# Side-chain swaps in a minibinder for a DjlA domain protein

The target is the co-chaperone DjlA N-terminal domain-containing protein from a Marinimicrobia bacterium.

Target sequence (possibly a single domain): MKSNNNSEIIAATKILLSISNVDGNIDKNERNIINVILHDFFEISIDNANKITTNALIEFNKYSDIYDDSKTLNKVFSYQDKIDFICCCFEVAISDKNLHYLENHFIKKIAYTLNIDSEDLINAKKEISSYLD

Starting binder sequence: NEAQEAQIAEAFSVLEEIEEIGEENLSDKLKRLARLLREYADKAKKLSGPDRVHTIIQIRLLLLAIARVRQ

Backbone model:
């Protein structure tokens, strides 16, 4: 298989880890959520997802730049892929039942860099929040 | 909650539609997605709290992926 698919998966992983790290720690539950997201979104095995998240986490504190990662995704994602991915970002951001202010601001920045329409971002947030009850 | 239950119900409705098509008529991708959807729908019925919410969101994403494959 070509490594080009890995670069977009790595970029997505770095973005999801950045959201998870907003409060300073990425626990095992958050890593599991990210692995499931990669498995479902990119159709890769859980084992491969875990290898990718583990490698990205090793490098994470040195070179985390959501602009470069978002630009990588912007090249290859369809608009619907971008909406689906922003929903994944909101999934990572929920802690028990709440969306934290810092994570919401961070996700808004990601959405703007991906050229997601403001109405679609608001609708994605509303939908994910509807499950929090 | 009501939104969660609606997603679970939709998951089972879509699974019924796929069963009616028959396994020999399904692409390998659709078979894999349907298997995952059933796993997550069954899991969501047993879960509560945050674990259930995360599973419901994965159901949502699987339903969208299935709809795109069926187009």
């Amino acid at each position: 298989m070509k490594s080009n698919n890995n670069s977009e998966i790595i970029a997505a992983t770095k973005i999801l880890l950045s959201i998870s790290n907003v409060d300073g720690n990425i626990d095992k539950n958050e890593r599991n959520i990210i692995n499931v997201i990669l498995h479902d979104f990119f159709e890769i095995s859980i084992d491969n997802a875990n290898k990718i998240t583990t490698n990205a986490l090793i490098e994470f504190n040195k070179y985390s730049d959501i602009y470069d990662d978002s630009k990588t995704l912007n090249k290859v994602f369809s608009y619907q892929d971008k909406i689906d991915f922003i929903c994944c970002c909101f999934e990572v951001a929920i802690s028990d039942k709440n969306l934290h202010y810092l994570e919401n601001h961070f996700i808004k920045k990601i959405a703007y860099t991906l050229n997601i329409d403001s109405e679609d971002l608001i609708n994605a947030k509303k939908e994910i929040s509807s499950y929090l009850d | 909650n009501e939104a969660q239950e609606a997603q679970i119900a939709e998951a089972f409705s879509v699974l019924e539609e796929i069963e009616e098509i028959g396994e020999e008529n399904l692409s390998d991708k659709l078979k894999r997605l349907a298997r995952l959807l059933r796993e997550y729908a069954d899991k969501a019925k047993k879960l509560s709290g945050p674990d259930r919410v995360h599973t419901i969101i994965q159901i949502r994403l699987l339903l969208l992926a299935i709809a795109r494959v069926r187009q």

Every structure and binding outcome here is a computer prediction, not a laboratory measurement.

## The binder's second and third helices

Problem: What happens with threonine in place of Leu36, on the binder's second helix?

Solution: Predicted binding is about the same. Leu36 only grazes the target's His39, and the shorter threonine finds no lasting partner, so there seems little to lose. The starting sequence remains the working design, against which the next mutant is judged.

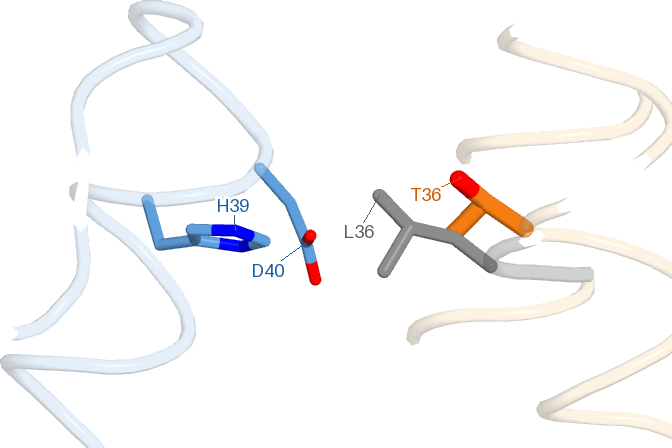
Threonine in place of Leu36 near the target's His39 and Asp40, with the old side chain gray, the new one orange and target residues blue. The close-ups each come from a single predicted structure, whose polar contacts are dashed; the text follows the consensus of the predictions, so the two can differ.

Problem: How does the binder fare with methionine in place of Asp51 and asparagine in place of His54, both on its third helix?

Solution: The pair is predicted to destabilize the complex and is dropped. Asp51 merely brushes the target's Asn29, whereas His54 rests against the target's Ile33, Glu91 and Ile94 and hydrogen-bonds to Glu91. Losing the histidine is the likelier cause, but the swaps come together and the mutant cannot be reliably placed on the target.

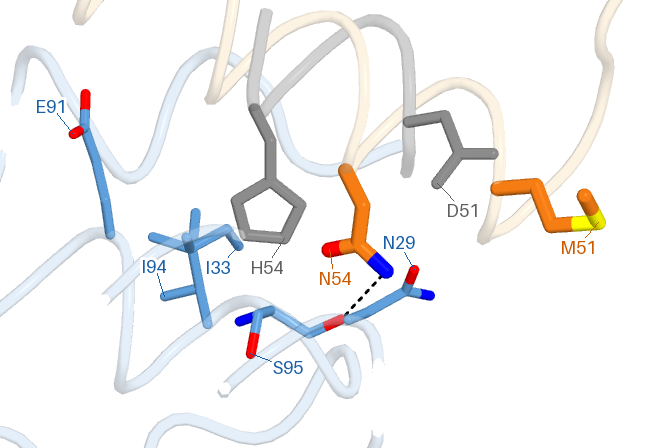
Methionine in place of Asp51 and asparagine in place of His54, with the target's Asn29, Ile33, Glu91 and Ile94.

Problem: What follows from asparagine in place of Arg60, further along the third helix?

Solution: By the model, this mutant is less likely to bind, so Arg60 stays. The arginine lies against the target's Glu127 and forms a salt bridge with it. Short, neutral asparagine may supply neither the packing nor the attraction, though there is no dependable structure to confirm this.

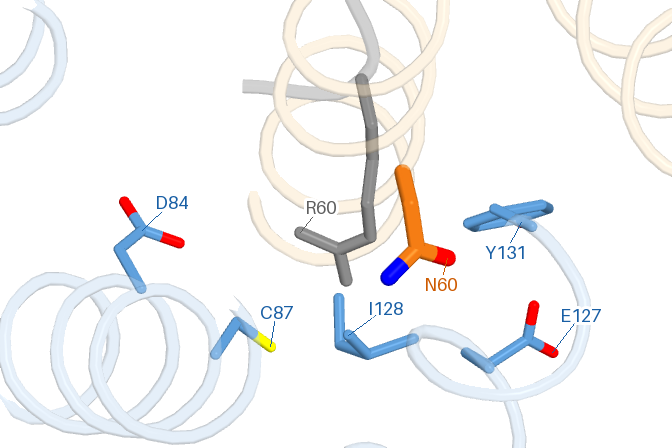
Asparagine in place of Arg60, near the target's Asp84, Glu127 and Tyr131.

Problem: What about leucine in place of Arg60?

Solution: Modelled binding hardly moves, and the swap is not kept. Leucine gives up the salt bridge but still packs against the target's Glu127, suggesting that nonpolar bulk can serve here without a positive charge. Elsewhere, the binder's Gln4 gains packing with the target's Tyr131, and the binder's Gln58 shifts its hydrogen bond from the target's Asp40 to Glu91.

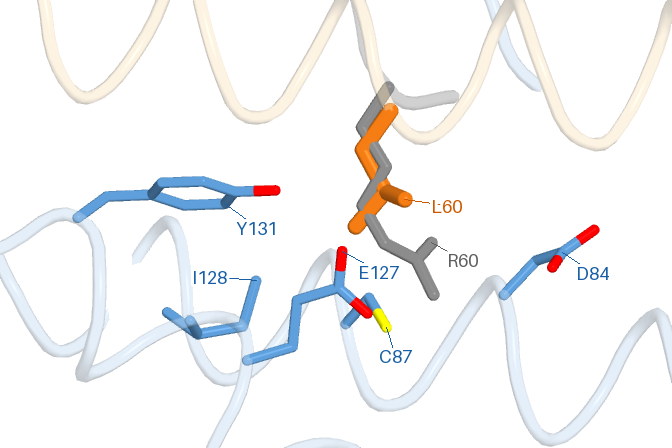
Leucine in place of Arg60, with the target's Glu127, Ile128 and Tyr131.

Problem: On the second helix, what is the effect of leucine in place of Arg32?

Solution: The complex is predicted to be about as stable as before, and Arg32 remains. Its contact with the target's Glu43 disappears in the mutant, while the binder's Pro50 picks up one with the target's Lys97. The lost contact may be minor, or offset by the new one.

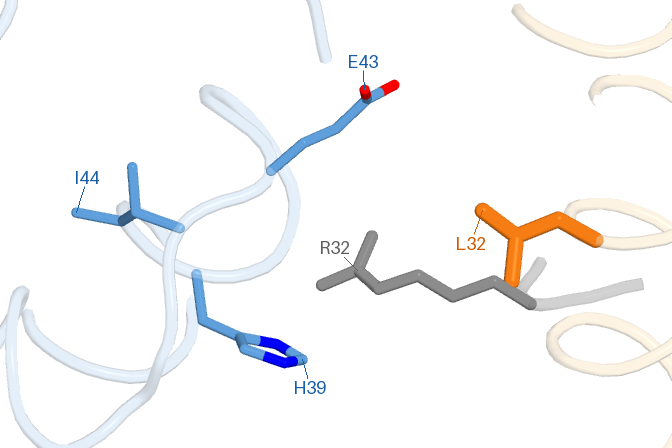
Leucine in place of Arg32, beside the target's His39, Glu43 and Ile44.

Problem: What does tryptophan in place of His54 do on the third helix?

Solution: It is predicted to diminish binding and is set aside. Histidine fits against the target's Ile33 and Ile94 while hydrogen-bonding to Glu91. The mutant's placement is uncertain, but the larger ring may be unable to reproduce that fit. Together with the earlier asparagine mutant, this suggests that histidine's particular shape and polarity suit the site.

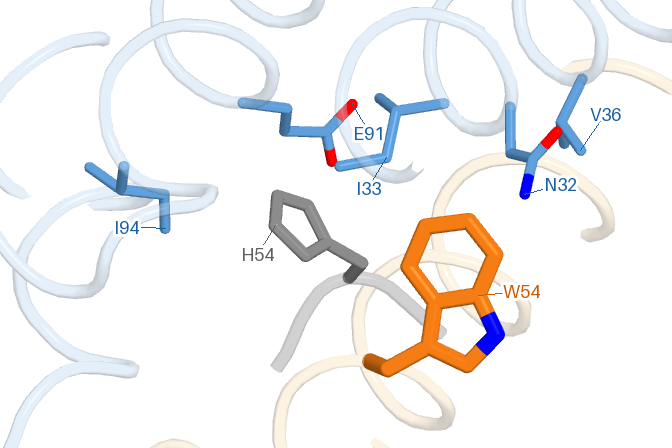
Tryptophan in place of His54, among the target's Ile33, Val36, Glu91 and Ile94.

Problem: What comes of pairing arginine in place of Lys29, on the second helix, with histidine in place of Ile57, on the third?

Solution: The model finds binding less likely, and neither swap is kept. Lys29 forms a salt bridge with the target's Glu43, and Ile57 nestles against the target's Glu91, Ile128 and Tyr131. Arginine preserves the charge, whereas histidine puts a polar ring into a largely hydrophobic contact. That makes histidine the stronger suspect, though it is not tested alone and no trustworthy structure emerges.

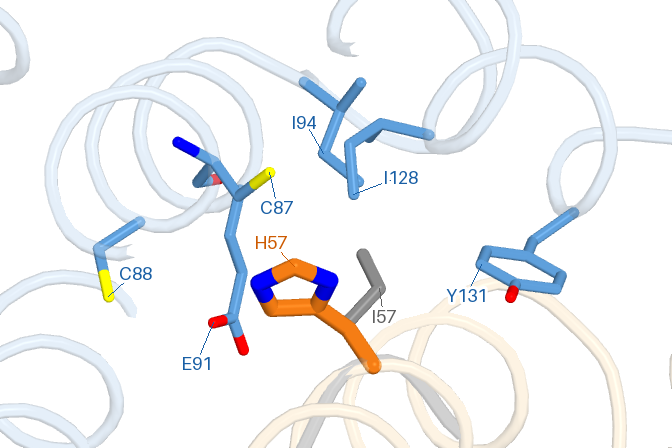
Histidine in place of Ile57, overlaid on the working design's pose, with the target's Glu91, Ile128 and Tyr131.

Problem: How does alanine in place of Pro50, early in the third helix, affect the complex?

Solution: Predicted stability is essentially unchanged, so Pro50 stays. Proline only skims the target's Asp96, and alanine makes no persistent contact. The binder's Asn1 gains a hydrogen bond to the backbone of the target's Tyr131, with no evident benefit.

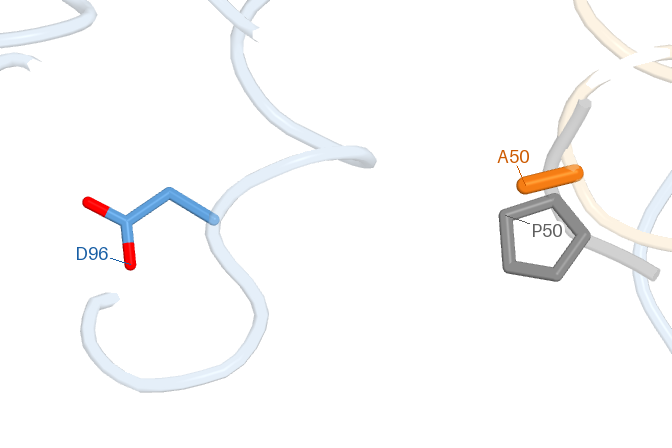
Alanine in place of Pro50, near the target's Asp96.

## Opposite the target's Glu127 and Asp84

Problem: What happens with glutamate in place of the binder's Arg60?

Solution: This swap is predicted to destabilize the complex severely and is rejected. It puts a negative charge where arginine pairs with the target's Glu127, with the target's Asp84 also nearby. Repulsion would explain why glutamate fares worse than neutral asparagine or leucine, although the model settles on no reliable arrangement.

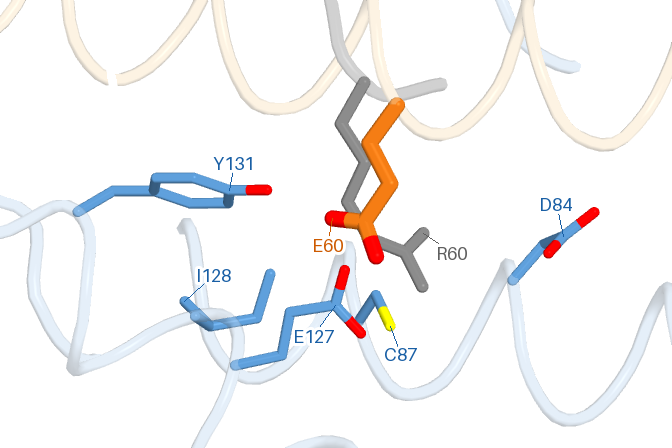
Glutamate in place of Arg60, with the target's Asp84, Glu127 and Tyr131.

Problem: One position along the third helix, what does asparagine in place of Leu61 do?

Solution: The mutant is about equally likely to bind, by the model, and is not adopted. Leucine leans on the target's Asp84, while asparagine only just reaches Glu91. The binder's Pro50 and His54 gain contacts with the target's Lys97 and Ser95, respectively, but its Gln58 loses the hydrogen bond to the target's Asp40. These changes may cancel out.

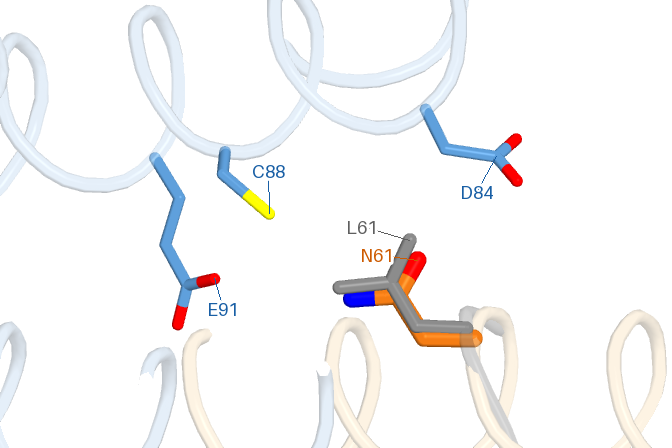
Asparagine in place of Leu61, near the target's Asp84, Cys88 and Glu91.

Problem: And phenylalanine in place of Leu61?

Solution: Predicted binding again holds level, and Leu61 stays. The ring keeps the contact with the target's Asp84 and extends to Cys87 and Cys88. The binder's Gln4 and His54 also gain contacts, while its Gln58 again loses the bond to the target's Asp40. Touching more of the target does not by itself improve the prediction.

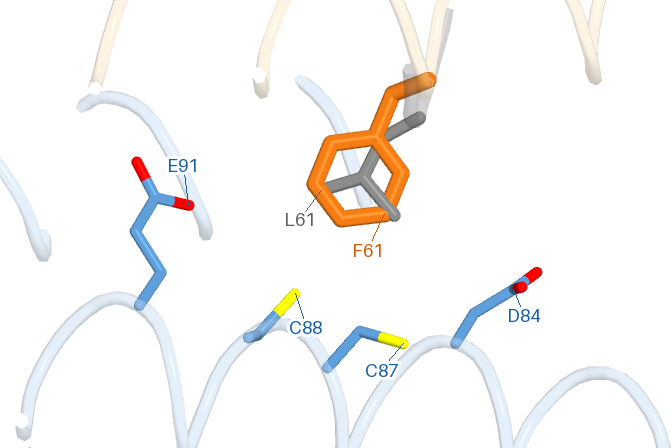
Phenylalanine in place of Leu61, with the target's Asp84, Cys87, Cys88 and Glu91.

Problem: A turn further along that helix, what follows from arginine in place of Leu64?

Solution: The swap is predicted to boost binding and enters the working design. Leucine scarcely meets the target's Asp84. Arginine forms a salt bridge with it, hydrogen-bonds to the target's Gln80 and packs against both, so a long, positive side chain appears well matched to this acidic, polar patch. Gains elsewhere include a hydrogen bond from the binder's Gln4 to the target's Asp133.

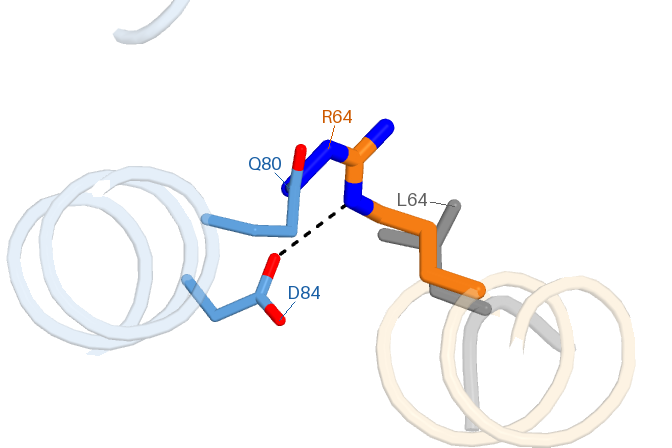
Arginine in place of Leu64, beside the target's Gln80 and Asp84.

## Around the target's Asp40 and Tyr131

Problem: With Arg64 in the binder, what is the effect of arginine in place of Gln58, midway along the third helix?

Solution: The model predicts a much more stable complex, and this mutant becomes the working design. Just before the swap, Gln58 lies against the target's Val36 and Asp40 and hydrogen-bonds to Glu91. Arginine packs against the target's Ile37 and forms salt bridges with both Asp40 and Glu91. Linking acidic residues from separate stretches of the target plausibly explains the large gain. Other contacts shift too: the binder's Arg64, for instance, loses its bond to the target's Gln80 and gains a salt bridge with Glu127.

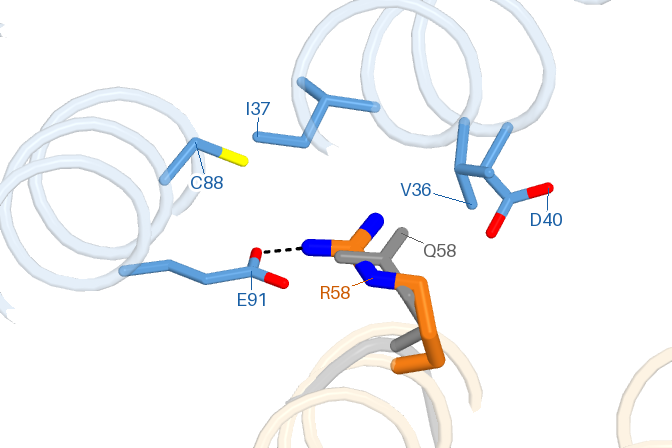
Arginine in place of Gln58, among the target's Val36, Ile37, Asp40 and Glu91.

Problem: How does the binder fare with lysine in place of Leu36 and tyrosine in place of Arg60?

Solution: It is more likely to bind, by the model, and both swaps join Arg58 and Arg64 in the working design. Where leucine only brushes the target's His39 and Asp40, lysine packs against and hydrogen-bonds to the first and forms a salt bridge with the second. Tyrosine gives up the salt bridge with the target's Glu127 but lays its ring against Glu127 and Tyr131. The binder's Arg64 also leaves the target's Glu127, regaining Gln80 and touching Ile83. Neither swap is tested alone, so the credit cannot be divided.

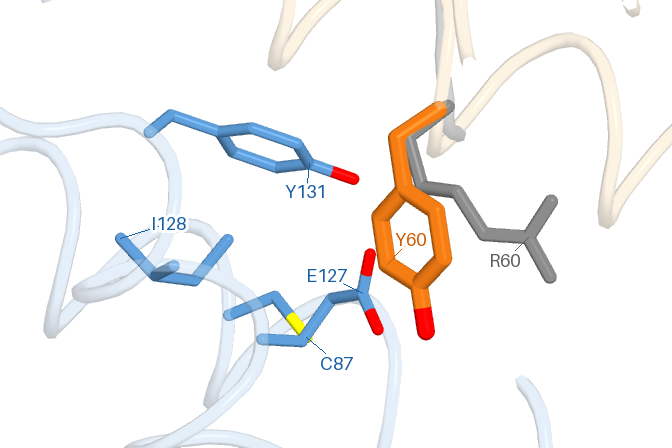
Tyrosine in place of Arg60, with the target's Cys87, Glu127, Ile128 and Tyr131.

Problem: What does alanine in place of Gln7 do on the binder's first helix?

Solution: It makes no real difference to predicted binding, and Gln7 is retained. Glutamine rests on the target's Tyr131, which alanine hardly reaches. Several other binder residues surround that tyrosine, which may make this contact dispensable.

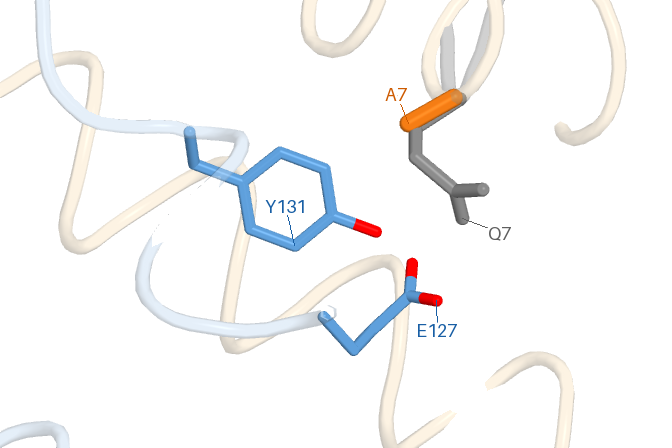
Alanine in place of Gln7, near the target's Glu127 and Tyr131.

## Near the target's Gln80 and Met1

Problem: What happens with tyrosine in place of the binder's Arg64?

Solution: Binding is predicted to diminish, so Arg64 stays. Tyrosine still touches the target's Gln80 but lacks arginine's hydrogen bond to it, the packing against Ile83 and the salt bridge with Asp84. The binder's Ile57 also loses contact with the target's Tyr131. Since both leucine and tyrosine trail arginine, charge and reach probably matter more here than bulk.

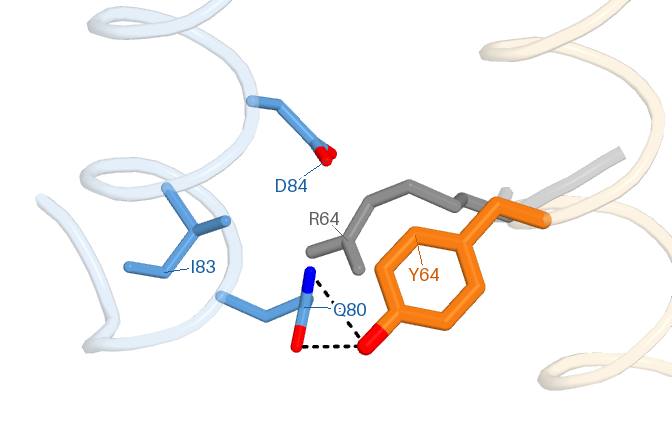
Tyrosine in place of Arg64, beside the target's Gln80, Ile83 and Asp84.

Problem: On the second helix, what comes of alanine in place of Lys29?

Solution: The modelled complex is about as stable as before, and the swap is not kept. In the working design, Lys29 touches the target's Met1 and no longer pairs with Glu43. Alanine holds no steady contact, apparently at little cost.

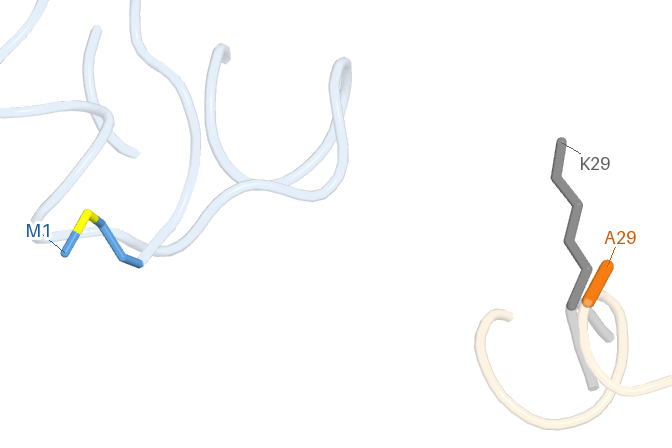
Alanine in place of Lys29, near the target's Met1.

## The whole interface

The best design overall carries lysine in place of Leu36, arginine in place of Gln58, tyrosine in place of Arg60 and arginine in place of Leu64. By the model, it is far more likely to bind than the starting binder, and its interface is predicted with confidence.

Final binder sequence: NEAQEAQIAEAFSVLEEIEEIGEENLSDKLKRLARKLREYADKAKKLSGPDRVHTIIRIYLLLRAIARVRQ

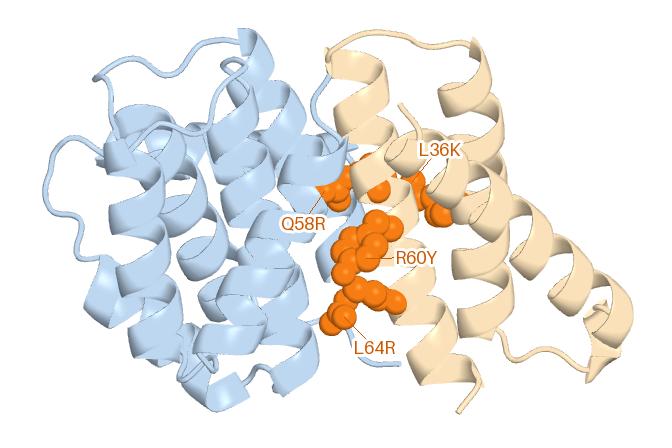
The final complex, with the target pale blue, the binder pale orange and the side chains that differ from the start as orange spheres.

## What this target wants from a binder

The predictions favor long, positive side chains facing the target's acidic residues. The clearest cases are the binder's Arg58, which bridges the target's Asp40 and Glu91, and its Arg64, which engages the target's Asp84 and Gln80. The binder's Lys36 and Tyr60 are favored as a pair, adding a salt bridge to the target's Asp40 and aromatic packing against its Tyr131.

Alongside these charges, the predictions favor keeping the close fit of the third helix: histidine at binder position 54, probably a hydrophobic residue such as isoleucine at 57, and a side chain with ample nonpolar surface at 60. Binder positions 7, 29, 32, 50 and 61 tolerate the single swaps tried, without predicted gain.

Above all, the predictions argue against a negative charge at binder position 60, opposite the target's Glu127. They also disfavor asparagine at 60, tryptophan at 54 and tyrosine at 64. Asparagine at 54 and histidine at 57 deserve caution, although each appears only in a double mutant.